# Mutating a minibinder against a Vibrio DUF3293 protein

The target is a DUF3293 domain-containing protein from Vibrio.

Target sequence: MKIDAHLWEAYSDPYFDFYRIPVSNNYAIITGWNRYGKLQSYQDNQLQNNQLISAIPVIEPIKVDVGNRGFTWFEESYAVELSMCSARELGVKFAQNAIYYVVDGELLLLACVEDKVRIIGPIKDRYCKRIT

Starting binder: MVSREDLERARRILDVLRDMVEMGGGSAEEEFIEFVFRVLKKVASDDDYEEARRRYEESRDLRVLIAAFEKILERNAGQ

The two are predicted to dock like this:
């Protein structure tokens, strides 16, 4: 299975509104929203995220909104200190096309449905506050 | 002398490389490979760095990079 090229390029230009900046050097950013890149209702997205939180082995993952620069679209997500393998397994379990992984401040885009990884660059350059 | 911070960064990259191989990947994009080599350069001798680069270019196998990082980290264990 391969990720749609438009989706992959959209995933490659993300912005992050962290509730708190993670202190860990290695962590994943995962969501249960919009399974396989298909728009879902807010209620269904929250149901999937509640299930995701229950599957995460840490007590308090950090909330982060992930979206495009203007946050005209975004997904409520969680930053979680996990290995890359464990994080990808969760992404697959929650039917995600891709997840993010951060290693020493470098942001990676990690496909869940194929063996593909792209380095995006320093995550600090992608911090942004969502205007509500 | 190789700094502790650079060795810790190398350890974290080694963990990522191992995970990538475990997930069934034996390859990665060139930009990621160049990032990995930048980290290796800070902890490896010039000879070890050039050997790893040569072996990787011949094989395109992430396991070559894993072996290079393992060698360096093993030599610096306990610092």
């Amino acid at each position: 299975m391969k990720i749609d090229a438009h989706l992959w390029e959209a995933y490659s230009d993300p912005y992050f509104d962290f509730y708190r900046i993670p202190v860990s050097n290695n962590y994943a950013i995962i969501t249960g929203w919009n399974r396989y890149g298909k728009l879902q209702s807010y209620q269904d997205n929250q149901l999937q995220n509640n299930q995701l939180i229950s599957a995460i082995p840490v007590i308090e993952p950090i909330k982060v909104d992930v979206g495009n620069r203007g946050f005209t679209w975004f997904e409520e997500s969680y930053a979680v200190e996990l290995s890359m393998c464990s994080a990808r397994e969760l992404g697959v379990k929650f039917a995600q096309n891709a997840i993010y992984y951060v290693v020493d401040g470098e942001l990676l885009l990690l496909a869940c449905v194929e063996d593909k990884v792209r380095i995006i660059g320093p995550i600090k350059d992608r911090y942004c506050k969502r205007i509500t | 002398m190789v700094s502790r911070e650079d060795l810790e960064r190398a350890r974290r990259i080694l963990d990522v490389l191992r995970d990538m191989v475990e997930m069934g990947g034996g390859s990665a994009e060139e930009e990621f490979i160049e990032f990995v080599f930048r980290v290796l350069k800070k902890v490896a001798s010039d000879d070890d760095y050039e050997e790893a680069r040569r072996r990787y270019e011949e094989s395109r196998d992430l396991r070559v990079l894993i072996a290079a990082f393992e060698k360096i980290l093993e030599r610096n264990a306990g610092q």

All structures and binding outcomes here are computed predictions, not measurements.

## 1. S27N/E29D

Incorporating S27N/E29D is predicted to boost affinity over the starting binder. In the binder's loop, Asp29 keeps the salt bridge that Glu29 makes with target Arg118 and adds a backbone hydrogen bond to target Val117. Asn27 only grazes the target, but the backbone of binder Gly26 now bonds to target Asp115. The loop seems better seated along this strand, and the mutant becomes the reference, on which further mutations are made.

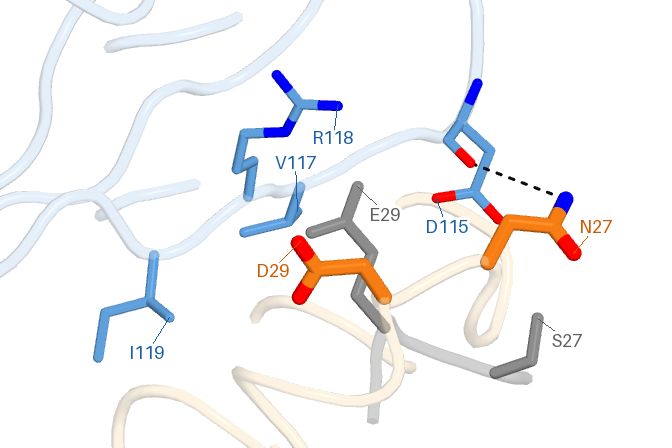
S27N/E29D near target Asp115, Val117, Arg118 and Ile119, with old side chains gray, new ones orange and target residues blue. Each close-up shows one of several predicted models, with close polar atoms joined by dashes; the discussion ignores those that don't recur across predictions.

## 2. R12K/A28K

Carrying R12K/A28K, the binder is essentially unchanged in predicted binding. In helix 1, Arg12 lies against target Asn25 and Asn26 and forms a salt bridge with Asp104, whereas Lys12 reaches only Asn26. Binder Arg9 takes over the bridge, and Lys28 in the loop pairs with target Asp115. Gains and losses may cancel, and the reference stays.

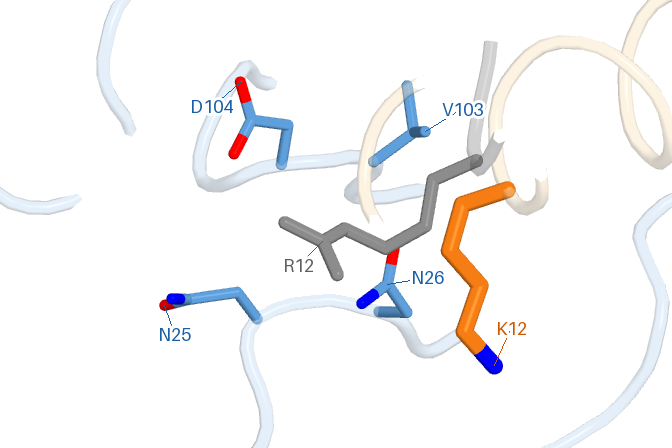
R12K beside target Asn25, Asn26, Val103 and Asp104.

## 3. R12H/N27A

R12H/N27A is classed as affinity-reducing in the prediction and is dropped. His12 offers target Asp104 a hydrogen bond in place of a salt bridge. Ala27 gains a backbone bond to target Asp115, but binder Gly26 loses its own. Either the missing charge pair or the altered loop could be responsible.

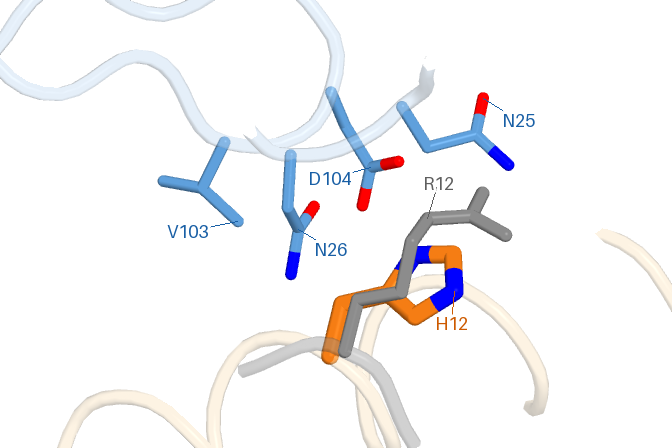
R12H beside target Asn25, Asn26, Val103 and Asp104.

## 4. R12A/E22S

Taken as a pair, R12A/E22S appears to disfavor binding in the model. It shortens the helix 1 side chains that meet target Asp104 and Cys85, respectively. The mutant cannot be placed reliably on the target, so its contacts offer no explanation, and the reference stands.

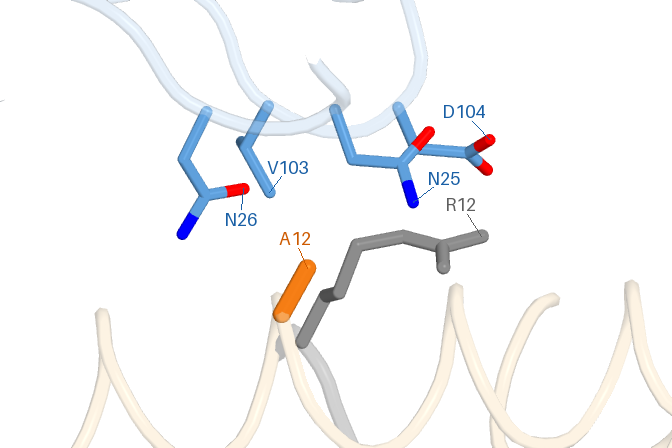
R12A with target Asn25, Asn26, Val103 and Asp104.

## 5. D6N/M20L

Against the target, D6N/M20L is predicted to outperform the reference, which it replaces. In helix 1, Met20 rests on target Val117, while Leu20 reaches both Val117 and Met84. A branched, less flexible side chain plausibly suits this hydrophobic patch. Position 6 has no lasting target contact in either form, making M20L the likelier contributor.

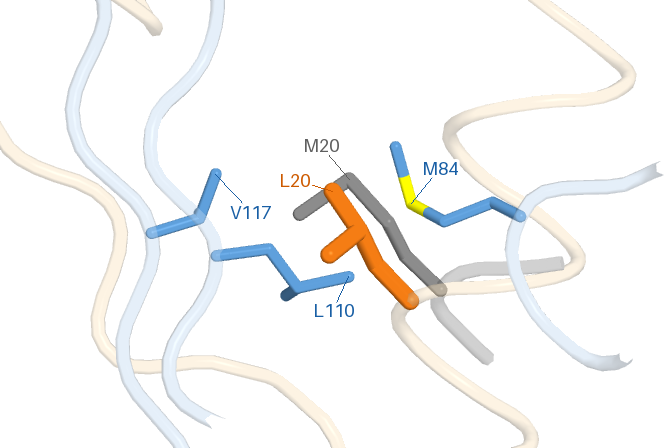
M20L among target Met84, Leu110 and Val117.

## 6. R12P/E31G

What R12P/E31G does is boost predicted binding, and both mutations are kept. Pro12 touches only target Asn26, and binder Arg9 again assumes the bridge to Asp104. Gly31, in helix 2, brushes target Ile119 as Glu31 does. Binder Val16 gains packing on target Tyr101, and Asp29 trades its Arg118 salt bridge for a hydrogen bond to the Ile119 backbone. Proline and glycine usually destabilize helices, but here they may allow a small, useful adjustment in fit.

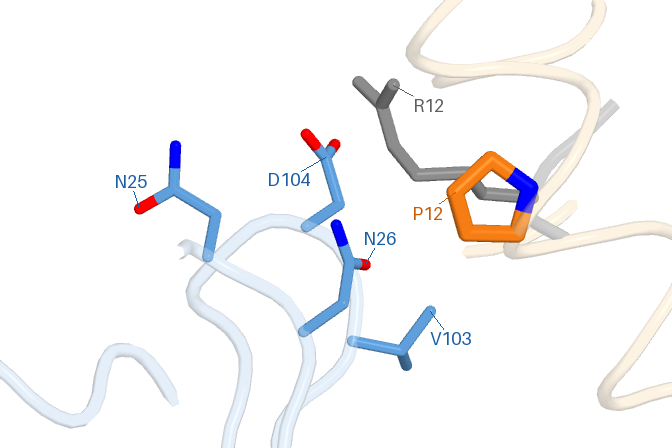
R12P beside target Asn25, Asn26, Val103 and Asp104.

## 7. D48E/F69Y

Incorporating D48E/F69Y is expected to raise affinity, and this mutant becomes the reference. Neither position, in helices 3 and 4 respectively, holds a contact with the target before or after. Binder Asn27 gains a backbone hydrogen bond to target Asp115, but any link to these mutations must be indirect.

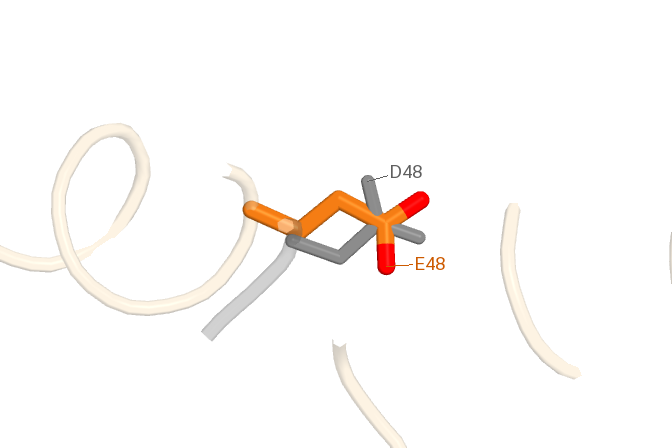
D48E, with no target residue close enough to be drawn.

## 8. P12R/N27T

With P12R/N27T, the binder is severely impaired in predicted binding, so the reference is retained. Arg12 recovers its contacts with target Asn25 and Asp104, but binder Arg9 loses its salt bridge and Val16 leaves target Tyr101. Thr27 preserves the backbone bonds to target Asp115 and Val117, although Gly26 loses its bond. Restoring one salt bridge apparently cannot offset these losses, and neither mutation can be blamed alone.

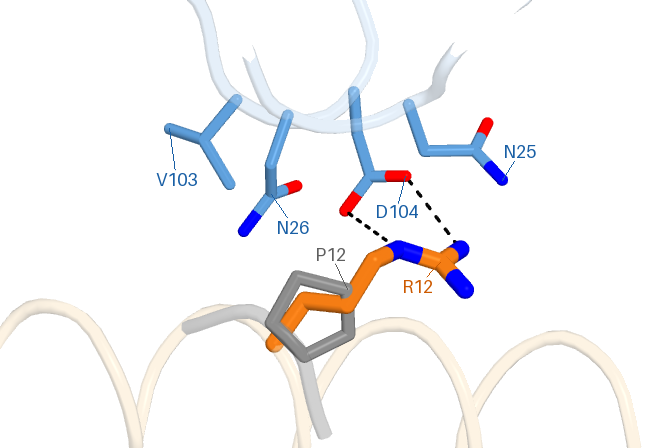
P12R beside target Asn25, Asn26, Val103 and Asp104.

## 9. E8N/F37L

The prediction classes E8N/F37L as roughly affinity-neutral. Position 8 in helix 1 and position 37 in helix 2 make no persistent target contact with either side chain, which fits the result. Neither mutation is kept.

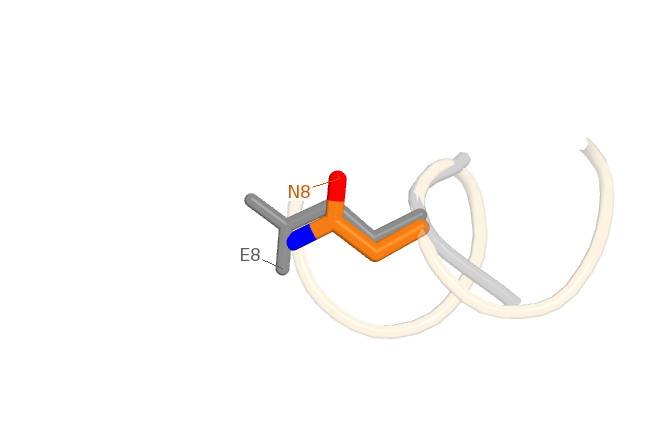
E8N, with no target residue within drawing range.

## 10. D19E/E22Q

Taken together, D19E and E22Q appear to disfavor modelled binding and are set aside. In helix 1, Asp19 hydrogen-bonds to the backbone of target Met84 and Cys85, an arrangement typical of aspartate capping the start of a helix. The longer Glu19 bonds only to Met84, suggesting that reach matters as well as charge. Gln22 also loosens the packing on Cys85, and binder Met23 loses Met84.

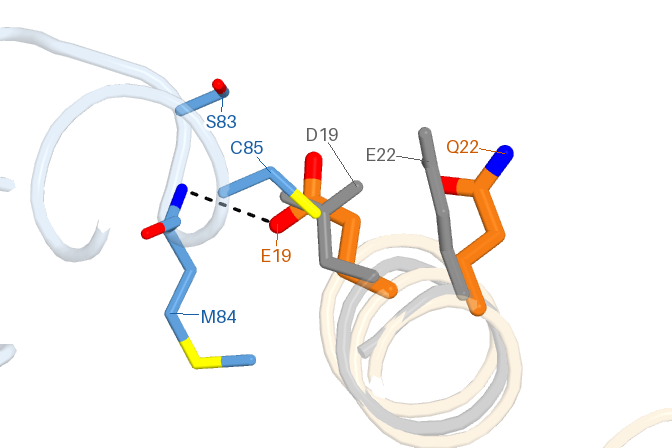
D19E/E22Q beside target Ser83, Met84 and Cys85.

## 11. E22A/F35L

The E22A/F35L mutant performs worse than the reference in the prediction and is discarded. In helix 2, Phe35 spans target Val103, Glu106 and Ile119, whereas the smaller Leu35 misses Val103. Ala22 scarcely reaches target Cys85. Binder Gly26 and Asn27 also lose their backbone bonds to the target, so the cost may extend beyond the mutated sites.

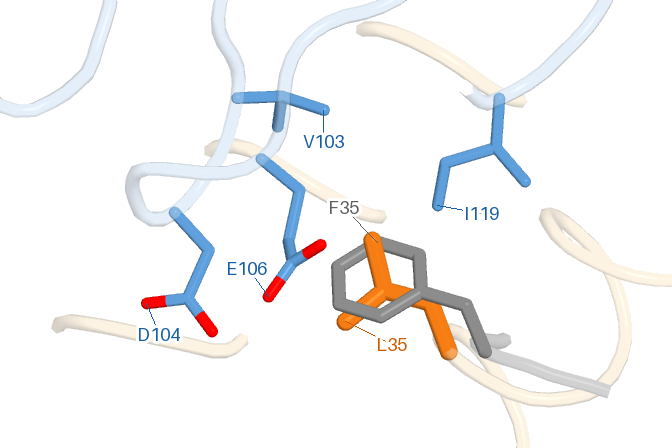
F35L among target Val103, Asp104, Glu106 and Ile119.

## 12. E22L/M23E

The effect of E22L/M23E is to reduce predicted binding sharply. In the reference, which stays, Glu22 touches target Cys85, and Met23 at the end of helix 1 nestles among target Met84, Cys85, Arg88 and Leu110. A carboxylate probably suits this largely nonpolar site poorly, despite the arginine. The mutant has no dependable modelled position from which to check this.

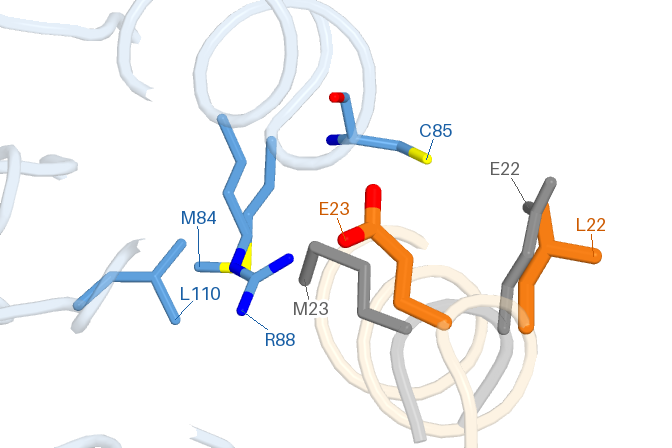
E22L/M23E laid onto the earlier design's pose, with target Met84, Cys85, Arg88 and Leu110.

## 13. E22D/D29A

Incorporating E22D/D29A is predicted to cut affinity greatly, and it is not adopted. Asp22 falls away from target Cys85. Ala29 merely skims target Val117 and Arg118, without Asp29's hydrogen bonds to the Val117 and Ile119 backbone. Binder Leu20, Met23 and Asn27 lose contacts too, suggesting that Asp29 helps anchor the surrounding region.

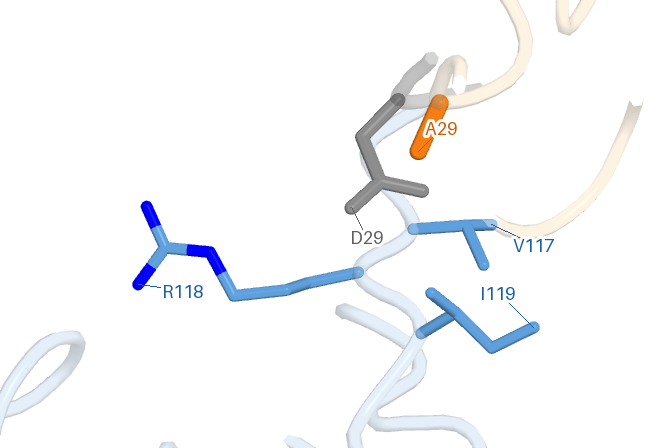
D29A beside target Val117, Arg118 and Ile119.

## 14. D19W/N27L

Carrying D19W/N27L, the binder is far weaker than the reference in predicted binding, and the mutations are dropped. Trp19 abandons the backbone of target Met84 and Cys85 to lie against Arg88, Leu110, Ala111 and Lys116. Leu27 lacks Asn27's backbone bonds. The whole binder shifts, taking Val16 off target Tyr101 and Val103. New hydrophobic contact seems a poor substitute for well-placed hydrogen bonds.

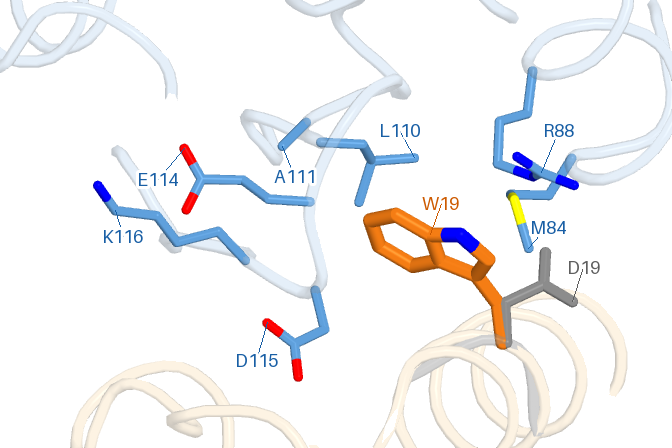
D19W, with the old binder laid onto the new pose, near target Met84, Arg88, Leu110 and Lys116.

## 15. G24V/A28W

G24V/A28W is predicted to be strongly affinity-reducing, leaving the reference in place. Despite their bulk, Val24 and Trp28 still only graze target Asp115 and Val117, respectively. Binder Leu20 loses target Val117, Glu22 loses Cys85, and Gly26 loses its bond to Asp115. The loop may need glycine's conformational freedom at position 24, or lack room for tryptophan at 28.

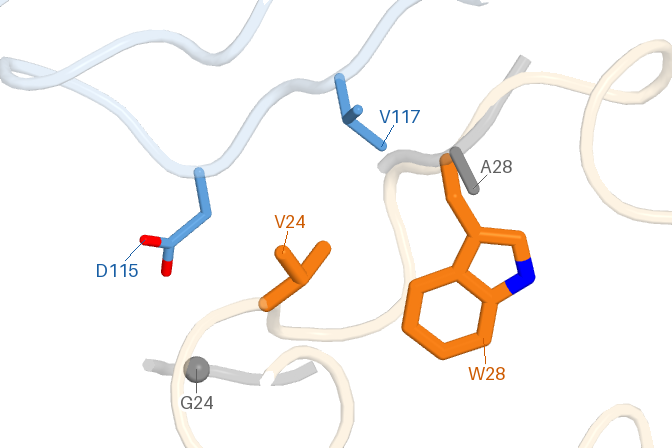
G24V/A28W near target Asp115 and Val117.

## 16. I13V/K42L

As a pair, I13V/K42L appears to favor binding in the model and becomes the reference. In helix 1, Val13 touches target Val103 as lightly as Ile13 does, and position 42 in helix 2 stays clear of the target. Binder Phe35 gains target Asp104, while Glu22 loses Cys85 and Met23 loses Met84 and Cys85. These contacts do not readily explain the gain.

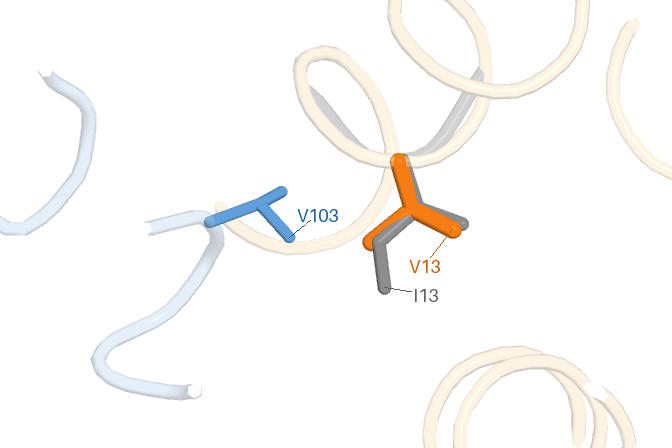
I13V beside target Val103.

## 17. K41N/R55K

Against the target, K41N/R55K is predicted to perform about on par with the reference and is not kept. Position 41 in helix 2 and position 55 in helix 3 form no stable target contact before or after, consistent with the lack of effect.

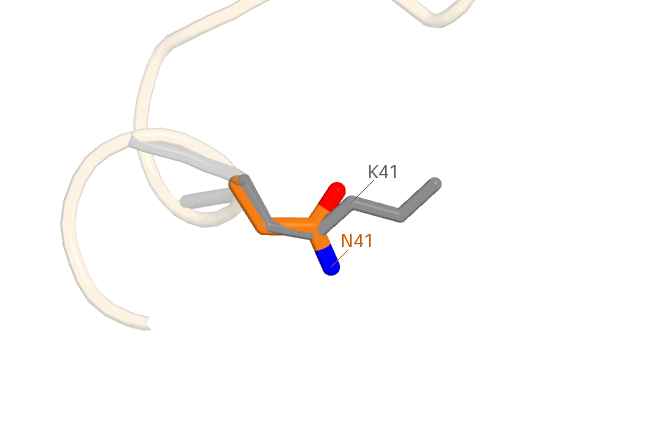
K41N, with no target residue near enough to be drawn.

## The resulting binder

The best design is mutant 16, which carries D6N/R12P/I13V/M20L/S27N/E29D/E31G/K42L/D48E/F69Y. It is predicted to bind far better than the starting binder, with a confidently modelled interface.

Final binder: MVSRENLERARPVLDVLRDLVEMGGGNADEGFIEFVFRVLKLVASDDEYEEARRRYEESRDLRVLIAAYEKILERNAGQ

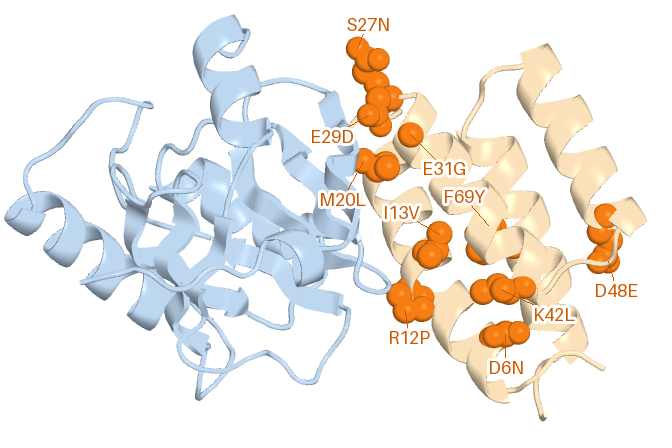
The final complex, with the target pale blue, the binder pale orange and side chains that differ from the start as orange spheres.

## What the target asks of a binder

The predictions favor a hydrophobic core. Binder Val16 covers target Met84, Tyr101 and Val103, Leu20 meets Met84 and Val117, and Met23 meets Arg88 and Leu110. From helix 2, aromatic Phe32 covers target Leu108 and Ile119, while Phe35 spans Val103, Asp104, Glu106 and Ile119.

Around this core, they favor short polar residues that engage the target's backbone: binder Asp19 at Met84 and Cys85, and Asp29 at Val117 and Ile119. Binder Gly26 and Asn27 add backbone bonds along target Asp115 to Val117, and every mutant seen to lose the Gly26 bond fares worse. At the rim, binder Arg9 and Arg38 supply positive charge for target Asp104 and Glu106. With Arg9 in that role, position 12 can be a compact proline against target Asn26.

The predictions argue against larger residues at binder position 19, charge at 23, bulky hydrophobic residues in the loop, and alanine at 29 or leucine at 35. Glu22 is also safest left alone, since every mutant replacing it fares worse, although it has no firm contact in the final design. All these mutations come in pairs, so each individual preference remains an inference.